The target is a TonB family C-terminal domain-containing protein from Flavobacteriaceae, possibly just one domain of it. Its binding site combines a helix face, an exposed strand edge and neighbouring loops.

Target sequence: MLLIGGTVFAQTGVKAEGNTLTTREIAPVWPGCEGSEASKKTCFKQKLVEHLKENYKFPRDAAGKIIRGKAVVSFNIDEEGKVDILKVEGPKKELNEEAKRIILAIPQMKPGERAGKPVPIRYTVPFTF

Starting binder, a nanobody: QVQLVESGGGLVQAGGSLRLSCAASGRTESIQRMGWFRRAPGKEREFVATIILILELTFYTDSVKGRFTISRDHAKNTVSLQMNSLRPEDTAVYYCAANEGISFDYGPENFDYWGQGTRVTVSA

Folding the sequences together gives this model.
């Protein structure tokens, strides 16, 4: 069941997609996250932000200047718990590739479920470089 | 289009405290982090503190650690800076800033939106 309806979990900036009238949807579980479903969801967000911070690099052009701009990556955690890139948007190729690299480095995890079956769960992450 | 409005500035004696607030309005659902910069007379803007909103993960410049606390107010779209043990060198115009993407670059070029500033004066 999706309580609010949207394409991404609605908080400041990170979104997950769900449905309005289905049975309970269980979110993917990041390695090392434990406890209640609520604790695991909070832990997922913590692990995601830590992952982004640990893998974030400052892309530079040939002159050594930091390349600035925005990129948005849409991806699934698929039925096997692996990252599957759906879309990378932004005006600067270097930043799109960096954002994609960071997301692809997310570890395999326990997949999301609906009615006891693994399902893909969609996420969208906006970056500012 | 996001507008940021600071409040809470004023005159305070050294050792005192002030609490700054920053209210965001407009299309605020895309904002990923907010922060505070300051500009002392004759100096460039410097980073003070920032918060990544999703997990309230906070970062501070060294000179304010242990004295300043950035927090997300329980009211939506509001961020506060509690400033304790104020010193004359904390005198500056304080600016609220925000941006839409997740970032770990604290330079002013990496923030999309800026308030008009609120003056903090710390007397000796």
């Amino acid at each position: 069941m999706l309580l609010i309806g949207g394409t991404v979990f609605a908080q400041t900036g990170v979104k997950a997609e769900g449905n309005t009238l289905t049975t309970r949807e269980i979110a993917p579980v990041w390695p090392g996250c434990e406890g209640s479903e609520a604790s695991k969801k909070t832990c997922f967000k913590q692990k995601l932000v830590e992952h982004l911070k640990e893998n974030y690099k400052f892309p530079r052009d040939a002159a050594g200047k930091i390349i600035r701009g925005k990129a948005v990556v849409s991806f699934n955690i698929d039925e096997e718990g692996k990252v599957d890139i759906l879309k990378v948007e932004g005006p600067k190729k270097e930043l799109n590739e960096e954002a994609k690299r960071i997301i692809l480095a997310i570890p395999q995890m326990k997949p999301g479920e609906r009615a006891g079956k693994p399902v893909p769960i969609r996420y969208t992450v906006p970056f500012t470089f | 289009q996001v507008q940021l409005v600071e409040s809470g500035g004023g005159l305070v004696q050294a050792g005192g405290s002030l609490r700054l607030s920053c209210a965001a309005s407009g299309r605020t659902e895309s904002i990923q982090r907010m922060g505070w910069f300051r500009r002392a007379p004759g100096k460039e803007r410097e980073f003070v503190a920032t918060i990544i909103l999703i997990l309230e993960l906070t970062f501070y410049t060294d000179s304010v650690k242990g004295r300043f606390t950035i927090s997300r107010d329980h009211a939506k779209n509001t961020v506060s800076l509690q400033m304790n043990s104020l010193r004359p060198e904390d005198t500056a115009v304080y600016y609220c800033a925000a941006n839409e993407g997740i970032s770990f670059d604290y330079g002013p070029e990496n923030f999309d939106y800026w308030g008009q500033g609120t003056r903090v004066t710390v007397s000796a």

All structures and binding effects here are model predictions, and experiments might show otherwise. Residues are numbered sequentially along each chain, not by an antibody scheme. Each mutant alters the working design, the best binder so far, and is compared with it.

## Mutant 1

Problem: What does Glu29Tyr/Glu109Gln do to the starting binder?

Solution: Computed binding stays about level, so neither change is kept. Position 29, in CDR1, has no steady contact either way. In CDR3, Gln109 still touches target Arg68 but loses the salt bridge, and binder Asn110 loses a hydrogen bond. Both bonds seem dispensable.

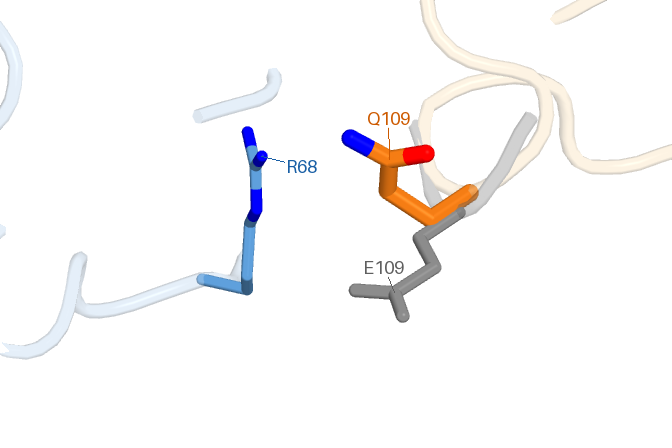
Glu109Gln beside target Arg68, with the old side chain gray, the new orange and target residues blue. Dashes in these pictures mark polar contacts in a single prediction; the text counts only contacts that most of the models share.

## Mutant 2

Problem: How does Leu55Phe/Glu100Asp fare?

Solution: The modelled interaction hardly changes, and the starting design stays. The pose shifts, with CDR2 position 55 trading target Lys45 and Gln46 for Leu48 while keeping Val49. CDR3 position 100 only grazes the target, before and after.

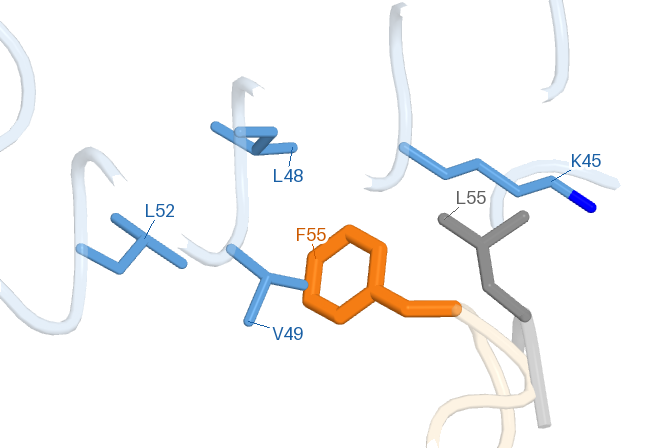
Leu55Phe near target Lys45, Leu48, Val49 and Leu52, with the old binder overlaid on the new pose.

## Mutant 3

Problem: What follows from Ile54Arg/Leu55Tyr in CDR2?

Solution: This mutant is predicted to bind more tightly and becomes the working design. Position 54 leaves target Lys45, while Tyr55 rests against target Lys45 and Val49. As the pose shifts, binder Glu100 gains a salt bridge to target Lys70, and binder Phe104 reaches Val49. The benefit may therefore be indirect.

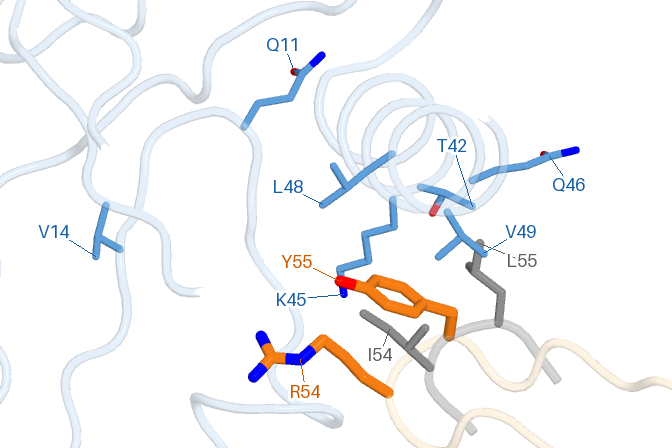
Ile54Arg/Leu55Tyr with target residues including Lys45, Gln46, Leu48 and Val49.

## Mutant 4

Problem: How does binding respond to Phe104Ser/Asn110Leu in CDR3?

Solution: Computed binding goes down sharply, and the pair is dropped. No reliable pose emerges. Phe104 had covered target Val49, Leu52, Lys53 and Tyr56, while Asn110 hydrogen-bonded to the backbone of target Phe129. Serine lacks the nonpolar bulk and leucine the polar group, so either could be responsible.

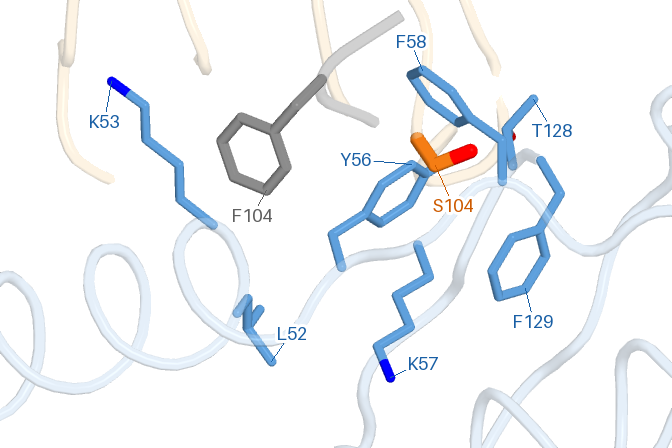
Phe104Ser overlaid on the earlier pose, near target Leu52, Lys53 and Tyr56.

## Mutant 5

Problem: What about Ser103Arg/Asp112Leu, also in CDR3?

Solution: The modelled interface deteriorates greatly, leaving the pose uncertain, and neither change survives. Ser103 had hydrogen-bonded to the backbone of target Thr128, and Asp112 had paired with target Lys70. Arginine may crowd the strand, while leucine cannot form a salt bridge.

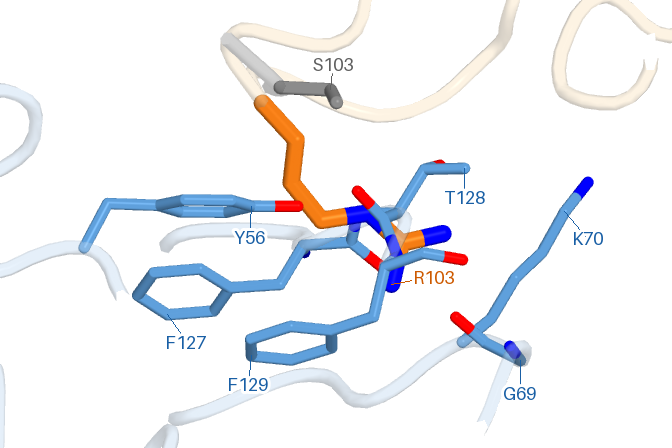
Ser103Arg placed on the earlier pose, near target Tyr56, Lys70 and Thr128.

## Mutant 6

Problem: Where does Tyr55Leu/Phe104Asn lead?

Solution: The mutant is predicted to bind far more weakly and is discarded. It has no dependable pose. Both rings had rested on the target helix, but leucine served at 55 originally, which points toward the loss of hydrophobic Phe104.

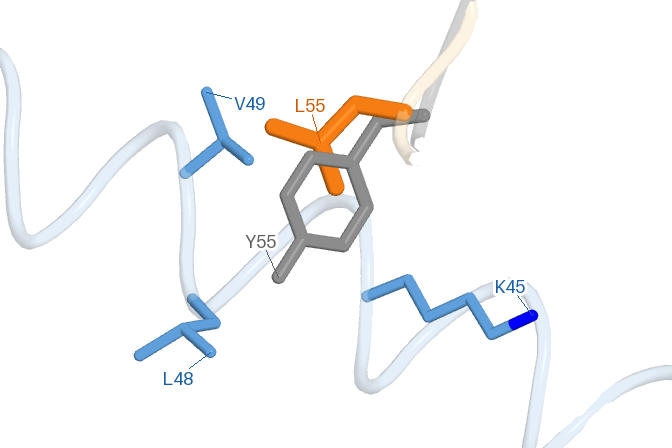
Tyr55Leu superimposed on the earlier pose, beside target Lys45, Leu48 and Val49.

## Mutant 7

Problem: What happens with Gly101Arg/Ile102Pro in CDR3?

Solution: The modelled interaction gets much weaker, with no clear pose, so both are rejected. The Gly101 backbone had bonded to target Thr128; Ile102 had paired backbones with target Pro126 and Thr128 and touched Leu52. Proline lacks a backbone NH and arginine adds bulk, so either might disrupt this strand pairing.

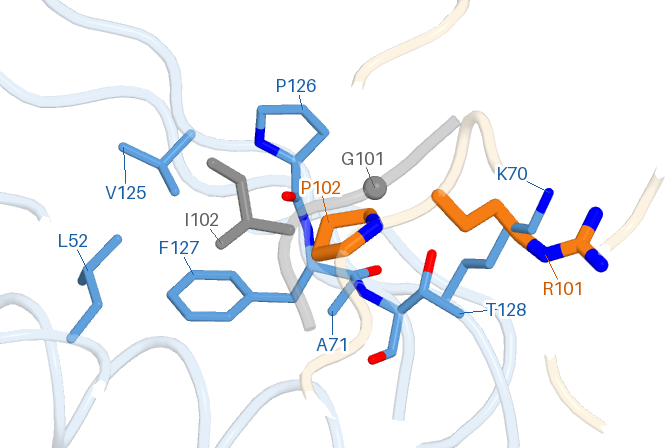
Gly101Arg/Ile102Pro overlaid on the earlier pose, near target Leu52, Pro126 and Thr128.

## Mutant 8

Problem: How does Gly101Ala/Glu109Lys compare?

Solution: Computed binding falls steeply, and the working design stands. The binder's placement becomes uncertain. Even a methyl group at 101 may crowd the target strand, or Lys109 may be repelled by target Arg68; this mutant cannot separate the two.

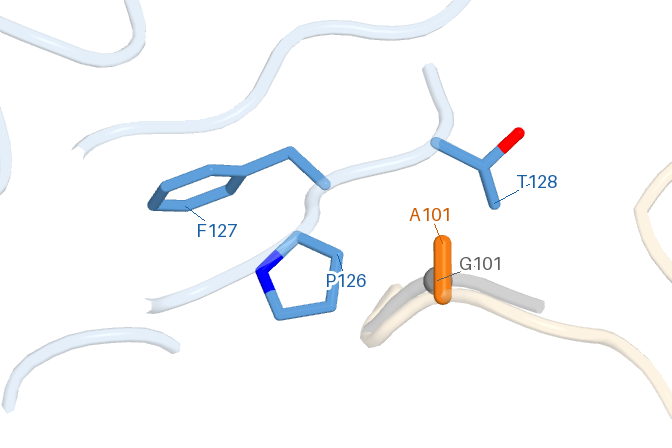
Gly101Ala beside target Pro126, Phe127 and Thr128.

## Mutant 9

Problem: What is the effect of Tyr55Phe/Leu57Asn in CDR2?

Solution: The modelled interface improves, and both changes carry forward. Phe55 keeps target Lys45 and Val49 and adds Leu48, while position 57 still touches Val49. A ring without a hydroxyl may suit this nonpolar patch, though the changes are not isolated, and Phe55 brought no gain in mutant 2's setting.

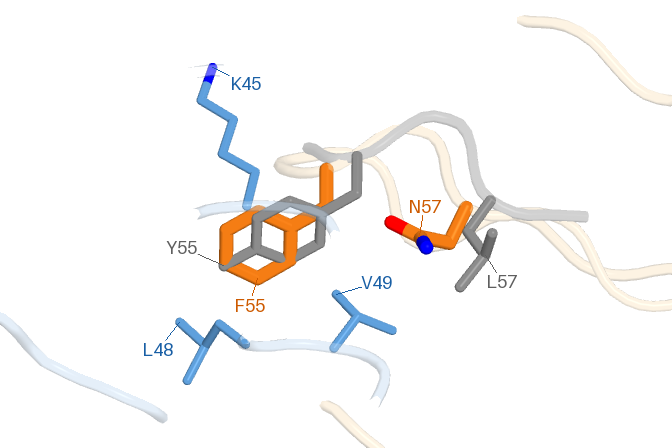
Tyr55Phe/Leu57Asn with target Lys45, Leu48 and Val49.

## Mutant 10

Problem: What comes of Asn57Leu/Phe104Leu?

Solution: Much weaker binding is predicted, without a trustworthy pose, and the pair is set aside. Leu57 was tolerated earlier, so suspicion falls on position 104. Hydrophobicity alone seems insufficient there; the target helix and Tyr56 may need a broad ring.

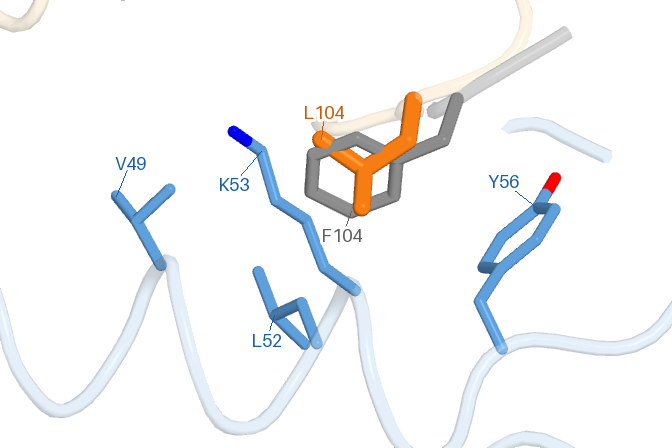
Phe104Leu among target Val49, Leu52, Lys53 and Tyr56.

## Mutant 11

Problem: How does Asn57Gly/Gly107Thr turn out?

Solution: Computed binding goes up, making this the working design. Gly57 largely withdraws from target Val49, and CDR3 position 107 now brushes target Arg68. Binder Phe59 takes over from Phe104 at Val49; binder Asn110 gains a bond to the backbone of target Thr128, against which binder Ser103 stops packing. These rearrangements do not clearly explain the gain.

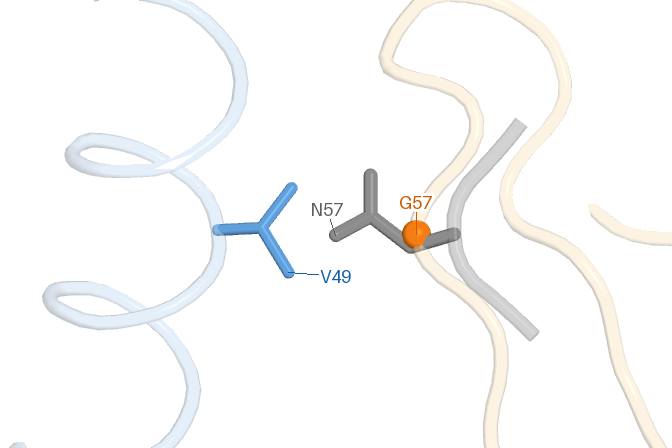
Asn57Gly beside target Val49.

## Mutant 12

Problem: What does Phe59Leu/Asn110Tyr do?

Solution: The modelled interface deteriorates severely, and neither change is adopted. The pose is unresolved. In CDR2, leucine may cover target Val49 and Lys53 less well than Phe59 did, while bulky tyrosine probably cannot reproduce Asn110's bond to target Thr128.

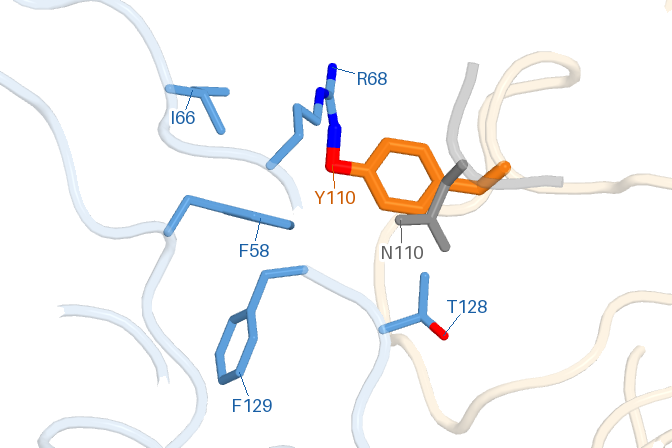
Asn110Tyr near target Phe58, Arg68, Thr128 and Phe129.

## Mutant 13

Problem: What would you expect from Phe55Asp/Ile102Tyr?

Solution: Computed binding drops heavily, with no settled pose, so the mutant is dropped. Aspartate puts charge where Phe55 met target Leu48 and Val49, and tyrosine may be too large for Ile102's place against target Leu52.

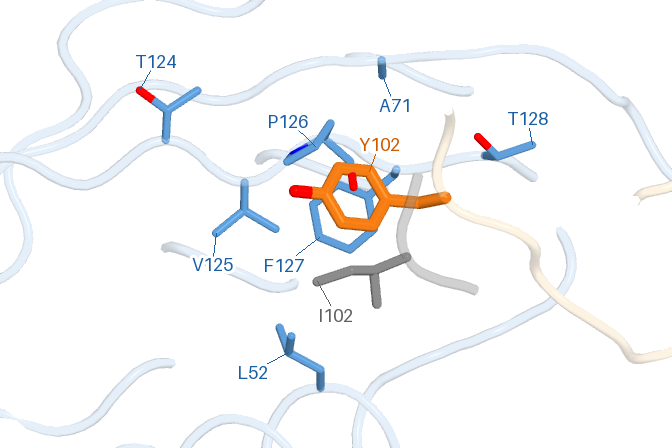
Ile102Tyr placed on the earlier pose, near target Leu52, Pro126 and Thr128.

## Mutant 14

Problem: How does Arg54Lys/Asp105Tyr perform?

Solution: The modelled interaction gets far weaker, and neither change stays. Lys54 preserves a hydrogen bond that Arg54 now makes to the backbone of target Thr124. In CDR3, Tyr105 keeps target Phe58 and adds Ile66 and Phe129, but forfeits the salt bridge to target Arg68. The pose shifts, and binder Asn110 loses its hydrogen bond. Extra packing apparently cannot replace these polar links.

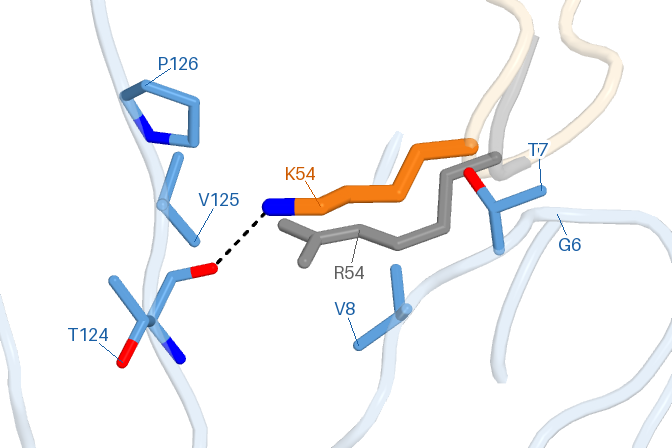
Arg54Lys with target residues including Thr124, Val125 and Pro126.

## Mutant 15

Problem: What results from Gly57Ala/Glu109Lys?

Solution: Predicted binding is essentially unchanged, so the working design remains. Ala57 meets target Val49 more fully, and position 109 merely skims target Arg68 with either charge. Tolerance of Lys109 here suggests that Gly101Ala caused mutant 8's decline, although the background differs.

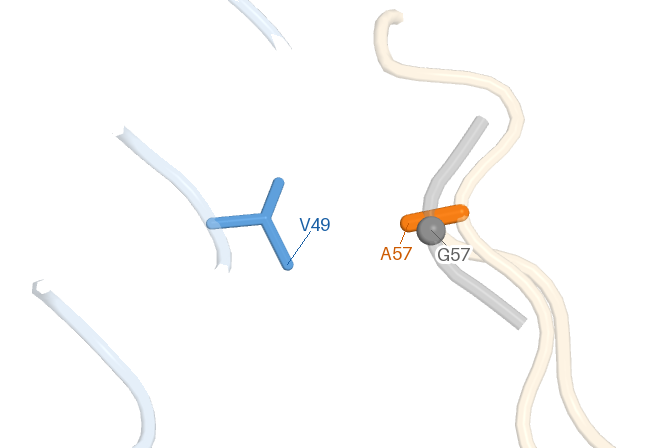
Gly57Ala beside target Val49.

## Mutant 16

Problem: Where does Ile102Leu/Asp105Ala leave the binder?

Solution: It is predicted to bind much more weakly, and both changes are discarded. No convincing pose remains. Alanine cannot form the salt bridge with target Arg68, and leucine's different branching may fit less well against target Leu52.

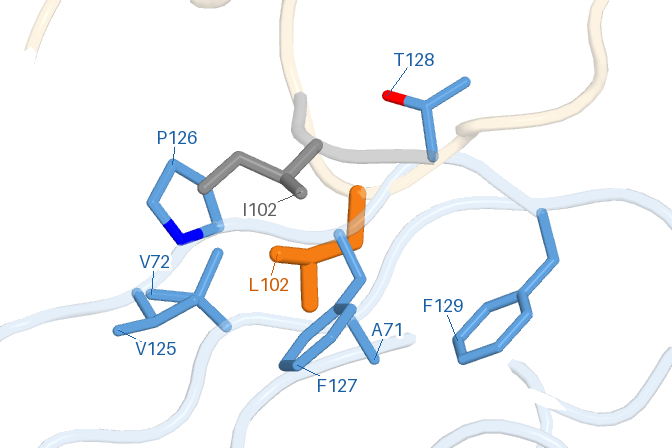
Ile102Leu superimposed on the earlier pose, near target Pro126, Phe127 and Thr128.

## Mutant 17

Problem: How does Gln32Asn/Ser103Pro fare?

Solution: Computed binding goes far down, the pose is unreliable, and neither change is kept. Ser103 had hydrogen-bonded to target Tyr56 and the Thr128 backbone; proline removes its hydroxyl and constrains the loop. In CDR1, shortening Gln32 may cost its contact with target Pro126.

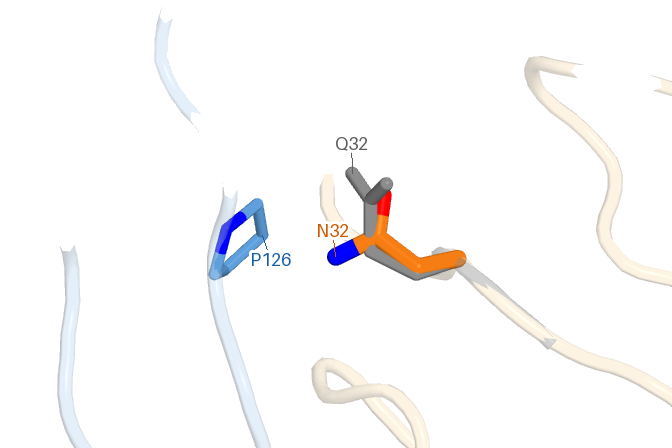
Gln32Asn overlaid on the earlier pose, beside target Pro126.

## What the target wants

The best design is mutant 11, which carries Ile54Arg/Leu55Phe/Leu57Gly/Gly107Thr and is predicted to bind far more tightly than the start, with a confidently modelled interface.

Final sequence: QVQLVESGGGLVQAGGSLRLSCAASGRTESIQRMGWFRRAPGKEREFVATIILRFEGTFYTDSVKGRFTISRDHAKNTVSLQMNSLRPEDTAVYYCAANEGISFDYTPENFDYWGQGTRVTVSA

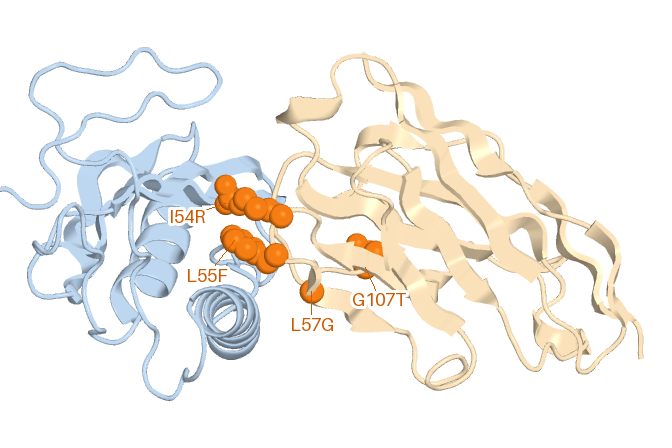
The final complex, with the target pale blue, the binder pale orange and side chains that differ from the start as orange spheres.

The predictions favor a CDR3 that hydrogen-bonds along the target strand at Pro126 and Thr128, using binder Gly101, branched Ile102 and the small polar Ser103 and Asn110. They favor aromatic rings at binder positions 55, 59 and especially 104 against the target helix. Acidic binder residues complete the fit: Asp105 pairs with target Arg68, and Glu100 and Asp112 with target Lys70. Binder positions 57 and 109 accept more variety.

Because the changes came in pairs, these individual roles are inferences. The predictions argue against bulk or proline in the strand-pairing segment, replacing the Phe104 ring, putting an acid on the helix's nonpolar patch, and removing the acids at 105 and 112.